Nanobody design against a SiaC family regulatory phosphoprotein domain-containing protein

The target is a SiaC family regulatory phosphoprotein domain-containing protein from unclassified Bacteroidota.

Target sequence: MKPLIIEPTFDTPEIVLDKQKGHFSFSGRSMPENPKEFFNPIIEWIDSYMKNPLNETHVIFKLEYFNTVSSRRIMEILEQFSELLNSGNKIKIDWYYEENDLDMKKAGEEFSIIVGIPIETLIVN

Starting nanobody, numbered sequentially along the chain: QVQLVESGGGSVQPGGSLRLSCVVSGYTSGIDLYGWFRQVPGKGLEWVSGIWSDGSKTYYADSVKGRFTISQDNAKNTVYLQMNSLKPEDTAMYYCAAVEFSDPTSAVDIYWGKGTQVTVSS

Predicted complex (target, then binder):
Amino acid sequence: MKPLIIEPTFDTPEIVLDKQKGHFSFSGRSMPENPKEFFNPIIEWIDSYMKNPLNETHVIFKLEYFNTVSSRRIMEILEQFSELLNSGNKIKIDWYYEENDLDMKKAGEEFSIIVGIPIETLIVN
Amino acid sequence: QVQLVESGGGSVQPGGSLRLSCVVSGYTSGIDLYGWFRQVPGKGLEWVSGIWSDGSKTYYADSVKGRFTISQDNAKNTVYLQMNSLKPEDTAMYYCAAVEFSDPTSAVDIYWGKGTQVTVSS
């Protein structure tokens, strides 16, 4: 399965989805001008990954900012990964926040509730 | 502020059906997602189902897939949970929730109803 790697811009996050290396990360700022165009390849990649996932999947979110449209896409992505629990696979989701960004910490906690999966909130070093 | 009021709970025999309603009032234009959750006393809150406020997609926990259906009627500001083929393990307090995403703070806010009891027993 080919990795999906998207370079960051000021308005779009870095995406690294690499099954062979076991690396799954979303970092930076998310306010894409065309959210469907940006997120559809990501959602499609994850759909394909779910057909034959690793025994353990570790996903990292290090987002500095995201807008309302991205919040919806983040929720969809988290819901896709939550299907691993239904198949008996292990999922670990780390949600990083800057020490002074308690709203970002709260967002990770609330996503955990609304998707029904454990998300660990961690301070960025 | 958003208020949610659940109704339609009650007692049924295994295999029976119930339809839960959640009437939503207040400032609803900012709500992105509605959900149903349930809780058995002494246990954690369990997510059951979700629906985008624009109706674009629905989500279900594996334990209820094929038996429960979430829906909404935006003209009535009401979210429904149709529960069929009920099992004793579906016995719980059921809560409706509304979720608001906020741009300026990357915040997620959840508004909760007070719950309606569902009891499935022979």

All structures and outcomes here come from computed predictions, and no affinity has been measured.

The first variant changes T to S at position 105 and V to L at position 108, both in the binder's CDR3. T105 rests on the target's D103, and V108 on its A107, E110 and F111. Predicted affinity is about the same, so the starting sequence remains the working design. S105 hydrogen bonds to the backbone of target F66 and L108 reaches target I114, but the binder's D103 loses hydrogen bonds to target T68. The gains and losses may cancel.

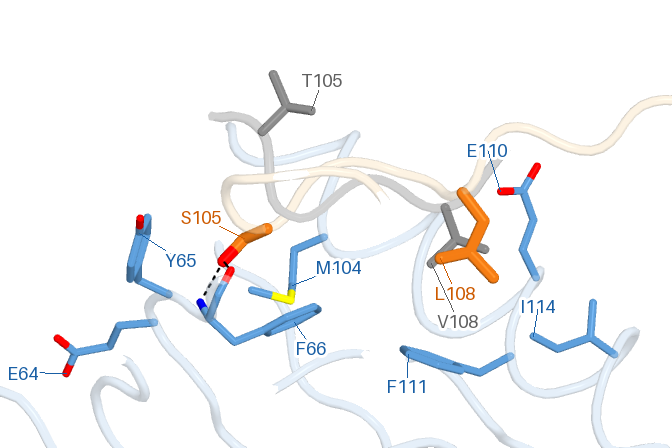
T to S at position 105 and V to L at position 108 near target F66, E110, F111 and I114, with old side chains gray, new ones orange and target residues blue. Throughout, dashed lines are the polar contacts of just the one model drawn; the text counts only contacts that most of the models share.

Another variant changes T to P at position 105 alone, where threonine touches the target's D103. This is computed to be favorable and becomes the working design. Proline keeps that contact. Binder P104 and A107 now meet target Y65 and F66 respectively, while binder S106 lets go of F66. Proline restricts the backbone and may hold the loop in a shape that suits this surface.

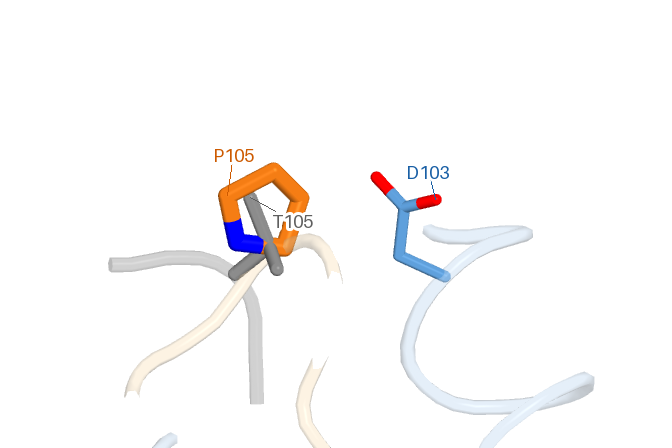
T to P at position 105, beside the target's D103.

Next, D to Y at position 103 is paired with V to R at position 108. In this CDR3 pair, the aspartate touches target N67 and hydrogen bonds with T68, and the valine lies against target E110 and F111. The variant is much less likely to bind, by the model, and is dropped. No reliable bound structure is predicted. Both replacements are bulkier and could crowd the interface, but their effects cannot be separated.

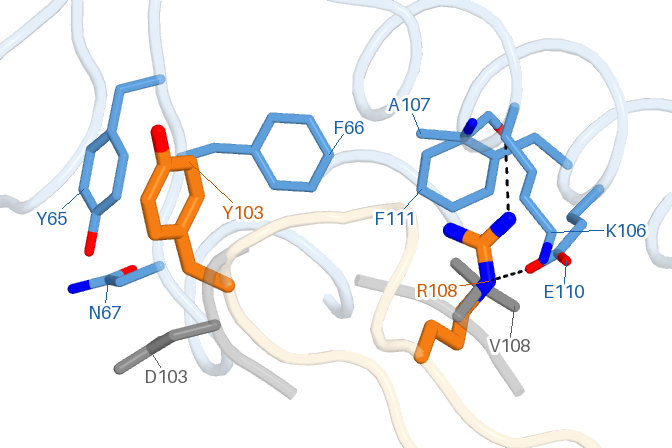
D to Y at position 103 and V to R at position 108, with target Y65, F66, N67, E110 and F111.

The change F to W at position 101 affects a CDR3 ring that sits among target S71, R72, M75, F111 and I114. Predicted affinity decreases sharply, and phenylalanine stays. Tryptophan retains only S71 and F111, and binder V108 also loses F111. Despite new contacts farther along the loop, the larger ring seems to fit this largely hydrophobic site poorly.

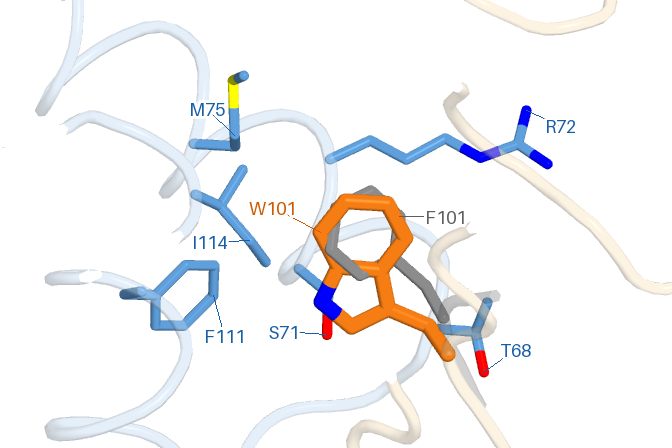
F to W at position 101, among target S71, R72, M75, F111 and I114.

Changing D to R at position 103 replaces the aspartate that contacts target N67 and T68. This is expected to hurt and is not kept. Arginine only grazes T68, and the hydrogen bonds disappear. A long, positively charged side chain is probably hard to accommodate here.

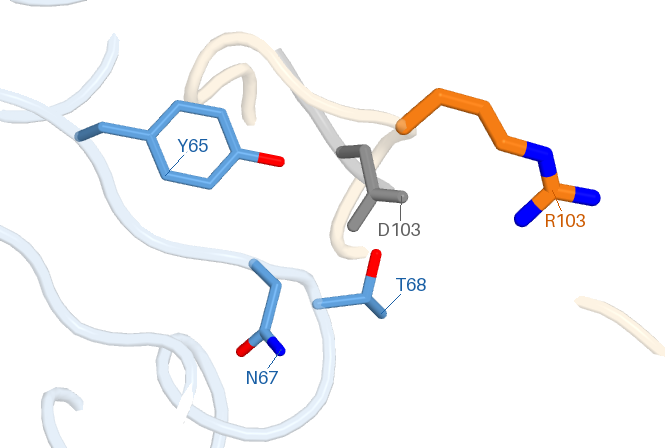
D to R at position 103, near target Y65, N67 and T68.

The same aspartate, with its hydrogen bonds to target T68, is then changed from D to S at position 103. Predicted affinity holds steady, and the working design keeps aspartate. Serine lies against target Y65 and N67, while binder S102 gains a backbone hydrogen bond to target S71. Since serine also gives up the T68 bonds, a small polar side chain may matter more than those bonds or the negative charge.

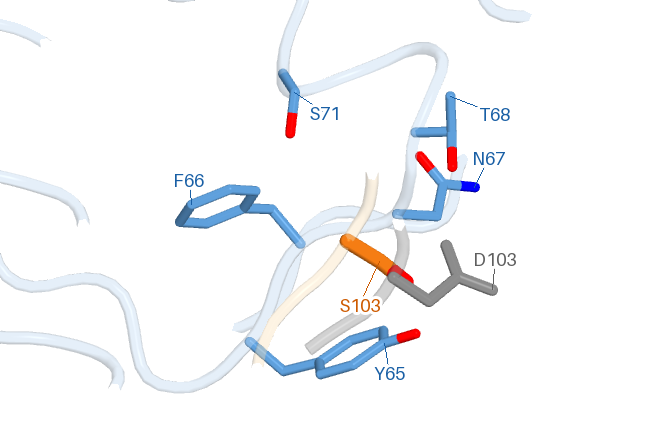
D to S at position 103, with target Y65, N67, T68 and S71.

In CDR1, D to E at position 32 lengthens a side chain that forms a salt bridge with target R72. The result is expected to be a weaker binder and is set aside. Glutamate keeps the bridge and binder D54 adds another to R72, while binder D103 loses target N67. These contacts do not clearly explain the decline.

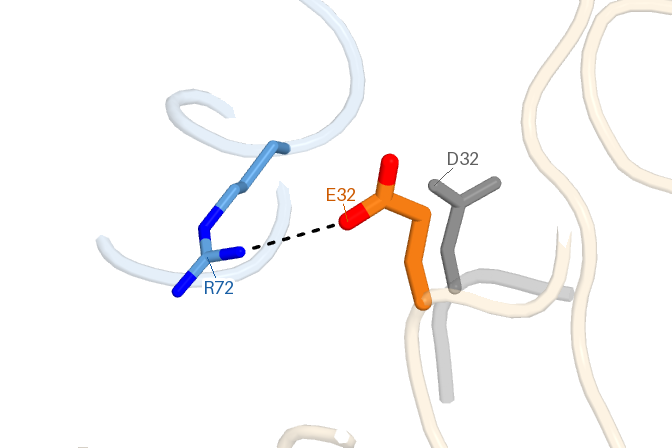
D to E at position 32, beside target R72.

Back in CDR3, V to Y at position 108 replaces the valine lying on target E110 and F111. Predicted affinity decreases, so valine is retained. Tyrosine makes only marginal contact with F111, and binder I110 loses target I113 and I114. The ring may be too bulky for a spot that takes valine and, in a paired change, leucine.

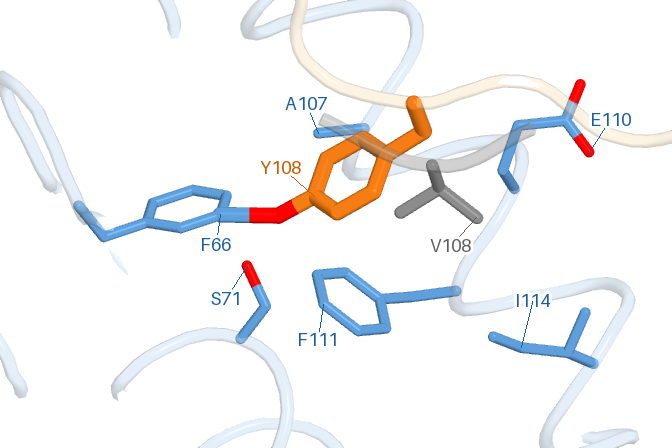
V to Y at position 108, with target E110, F111 and I114.

The following variant combines D to H at position 32 with I to V at position 110. Binder D32 pairs with target R72, and binder I110, in CDR3, touches target E110, I113 and I114. The combination is more likely to bind, by the model, and both changes enter the working design. H32 gives up the salt bridge and just brushes target T68, while V110 keeps E110 and I114. Binder D54 and S56 now engage R72, and framework F37 meets I114. These contacts may outweigh those lost, but neither change can be credited alone.

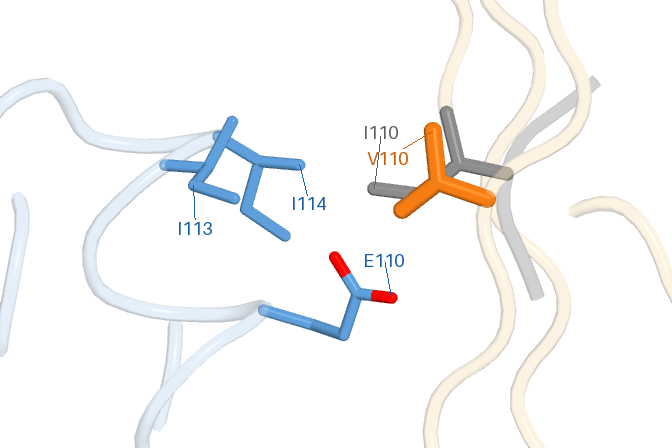
I to V at position 110, with target E110, I113 and I114.

In CDR2, Y to V at position 59 replaces a tyrosine that leans on target E79. This is computed to be strongly unfavorable and is discarded. Valine hardly contacts E79, which suggests that it is too short to span the gap.

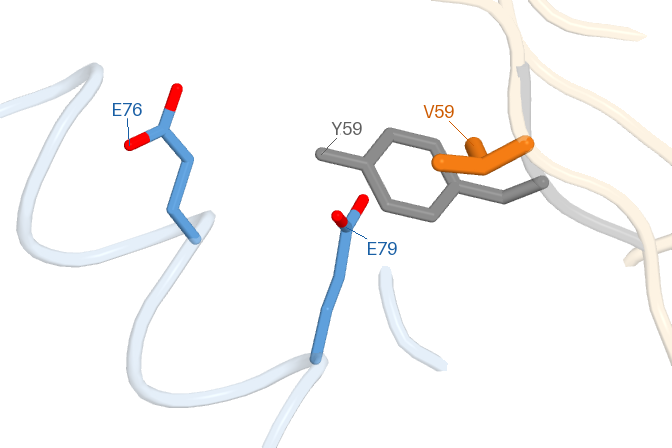
Y to V at position 59, near target E76 and E79.

That tyrosine against target E79 is also changed from Y to R at position 59. The model sees little difference in predicted affinity, and tyrosine stays. Arginine both lies against E79 and forms a salt bridge with it. Reach appears to be what counts, with the charge pair bringing no net advantage.

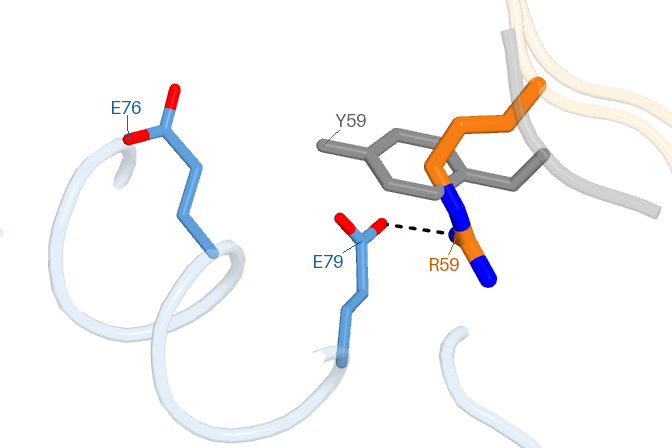
Y to R at position 59, near target E76 and E79.

Also in CDR2, W to E at position 52 removes a ring that covers target R72, M75 and E76. This is expected to hurt badly and is not adopted. The model finds no dependable binding arrangement. Glutamate might pair with R72, but it offers little nonpolar surface to M75 and could repel E76.

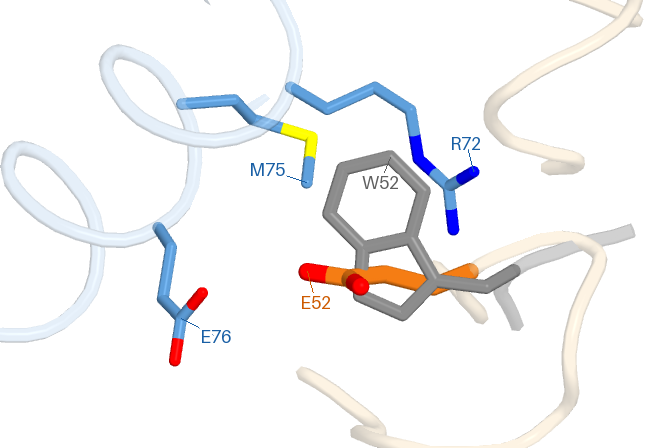
W to E at position 52, with target R72, M75 and E76.

Changing W to L at position 52 puts a smaller hydrophobic residue in place of the ring on target R72, M75 and E76. Predicted affinity again drops steeply, so tryptophan remains. The bound structure is uncertain here too. Hydrophobicity alone seems insufficient, and both replacements point to a need for the broad aromatic face, which can stack against arginine and methionine.

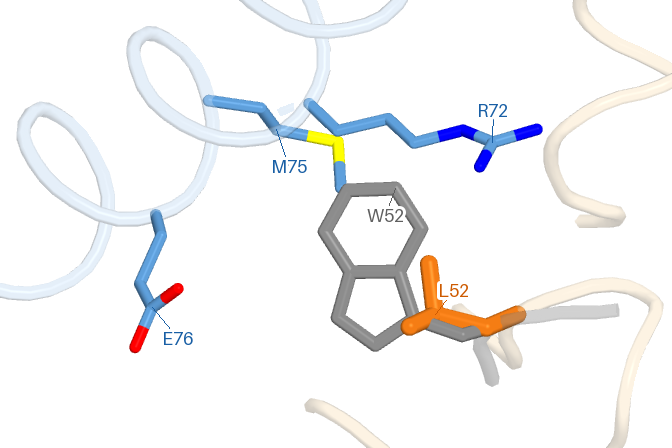
W to L at position 52, with target R72, M75 and E76.

In CDR3, S to F at position 106 replaces a serine that, in the current working design, touches target F66 and hydrogen bonds to its backbone. The variant is expected to be a far weaker binder and is dropped. No trustworthy complex emerges. Phenylalanine lacks the hydroxyl and probably needs more room than the site offers.

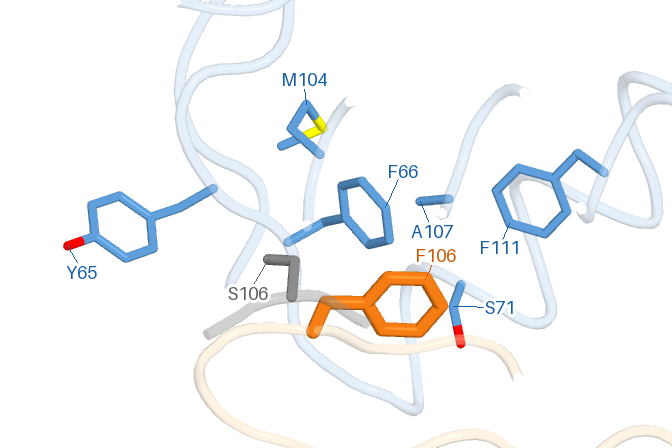
S to F at position 106, with target Y65, F66, M104 and F111.

Another pairing is L to M at position 33 with D to S at position 103. Binder L33, in CDR1, touches target M75, and binder D103 now contacts target Y65, N67 and the T68 backbone. Predicted affinity is essentially unchanged, and neither change is carried forward. Methionine keeps M75, and serine keeps the hydrogen bond to Y65 but loses N67 and T68. This agrees with the earlier tolerance of serine.

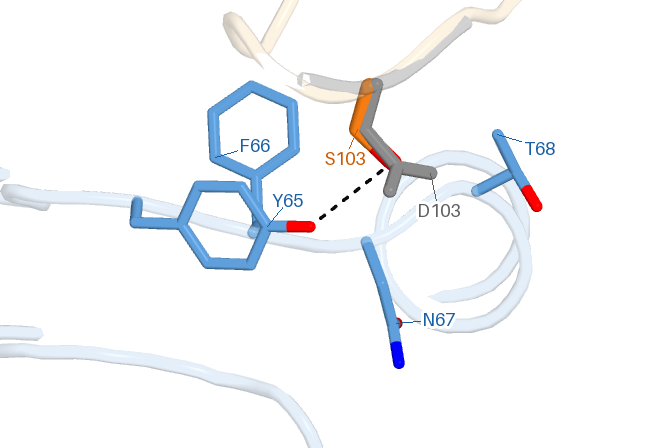
D to S at position 103, with target Y65, F66, N67 and T68.

The change L to Y at position 33 puts an aromatic ring where leucine meets target M75. Predicted affinity increases, and this becomes the working design. Tyrosine touches the same M75, so the contacts alone do not explain the gain. Its ring may cover the methionine better than leucine does.

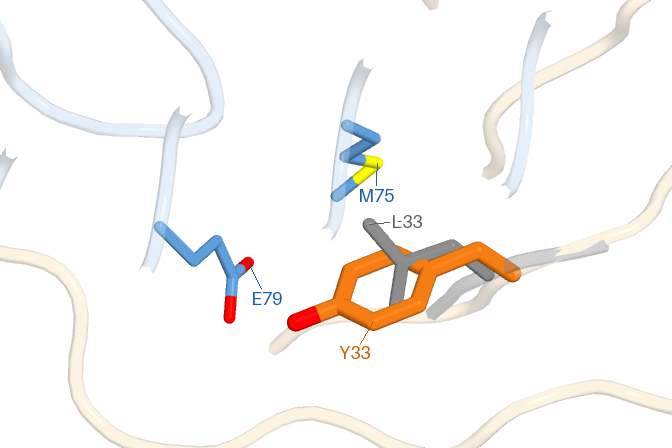
L to Y at position 33, near target M75 and E79.

The best design overall carries D to H at position 32, L to Y at position 33, T to P at position 105 and I to V at position 110. It is expected to be a much stronger binder than the starting nanobody, and its interface is predicted with confidence.

Final sequence: QVQLVESGGGSVQPGGSLRLSCVVSGYTSGIHYYGWFRQVPGKGLEWVSGIWSDGSKTYYADSVKGRFTISQDNAKNTVYLQMNSLKPEDTAMYYCAAVEFSDPPSAVDVYWGKGTQVTVSS

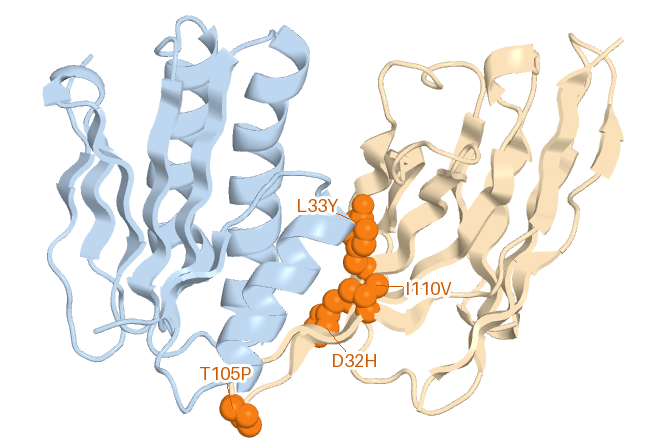
The final complex, with the target pale blue, the binder pale orange and side chains that differ from the start shown as orange spheres.

The predictions favor aromatic residues around the target helix bearing R72 and M75: tryptophan at binder position 52, tyrosine at 33 and phenylalanine at 101. Binder D54 and S56 supply polar partners for R72, and position 59 does best with a long side chain such as tyrosine or arginine. Along the target's Y65 to T68 stretch, the model prefers small polar residues at binder positions 103 and 106, with proline at 105. Compact valines at binder positions 108 and 110 suit the helix carrying target E110, F111 and I114, while binder D109 pairs with target K106. The predictions argue against enlarging binder positions 101, 103 or 106, placing tyrosine at 108 or glutamate at 32, shortening 59, and giving up the tryptophan at 52.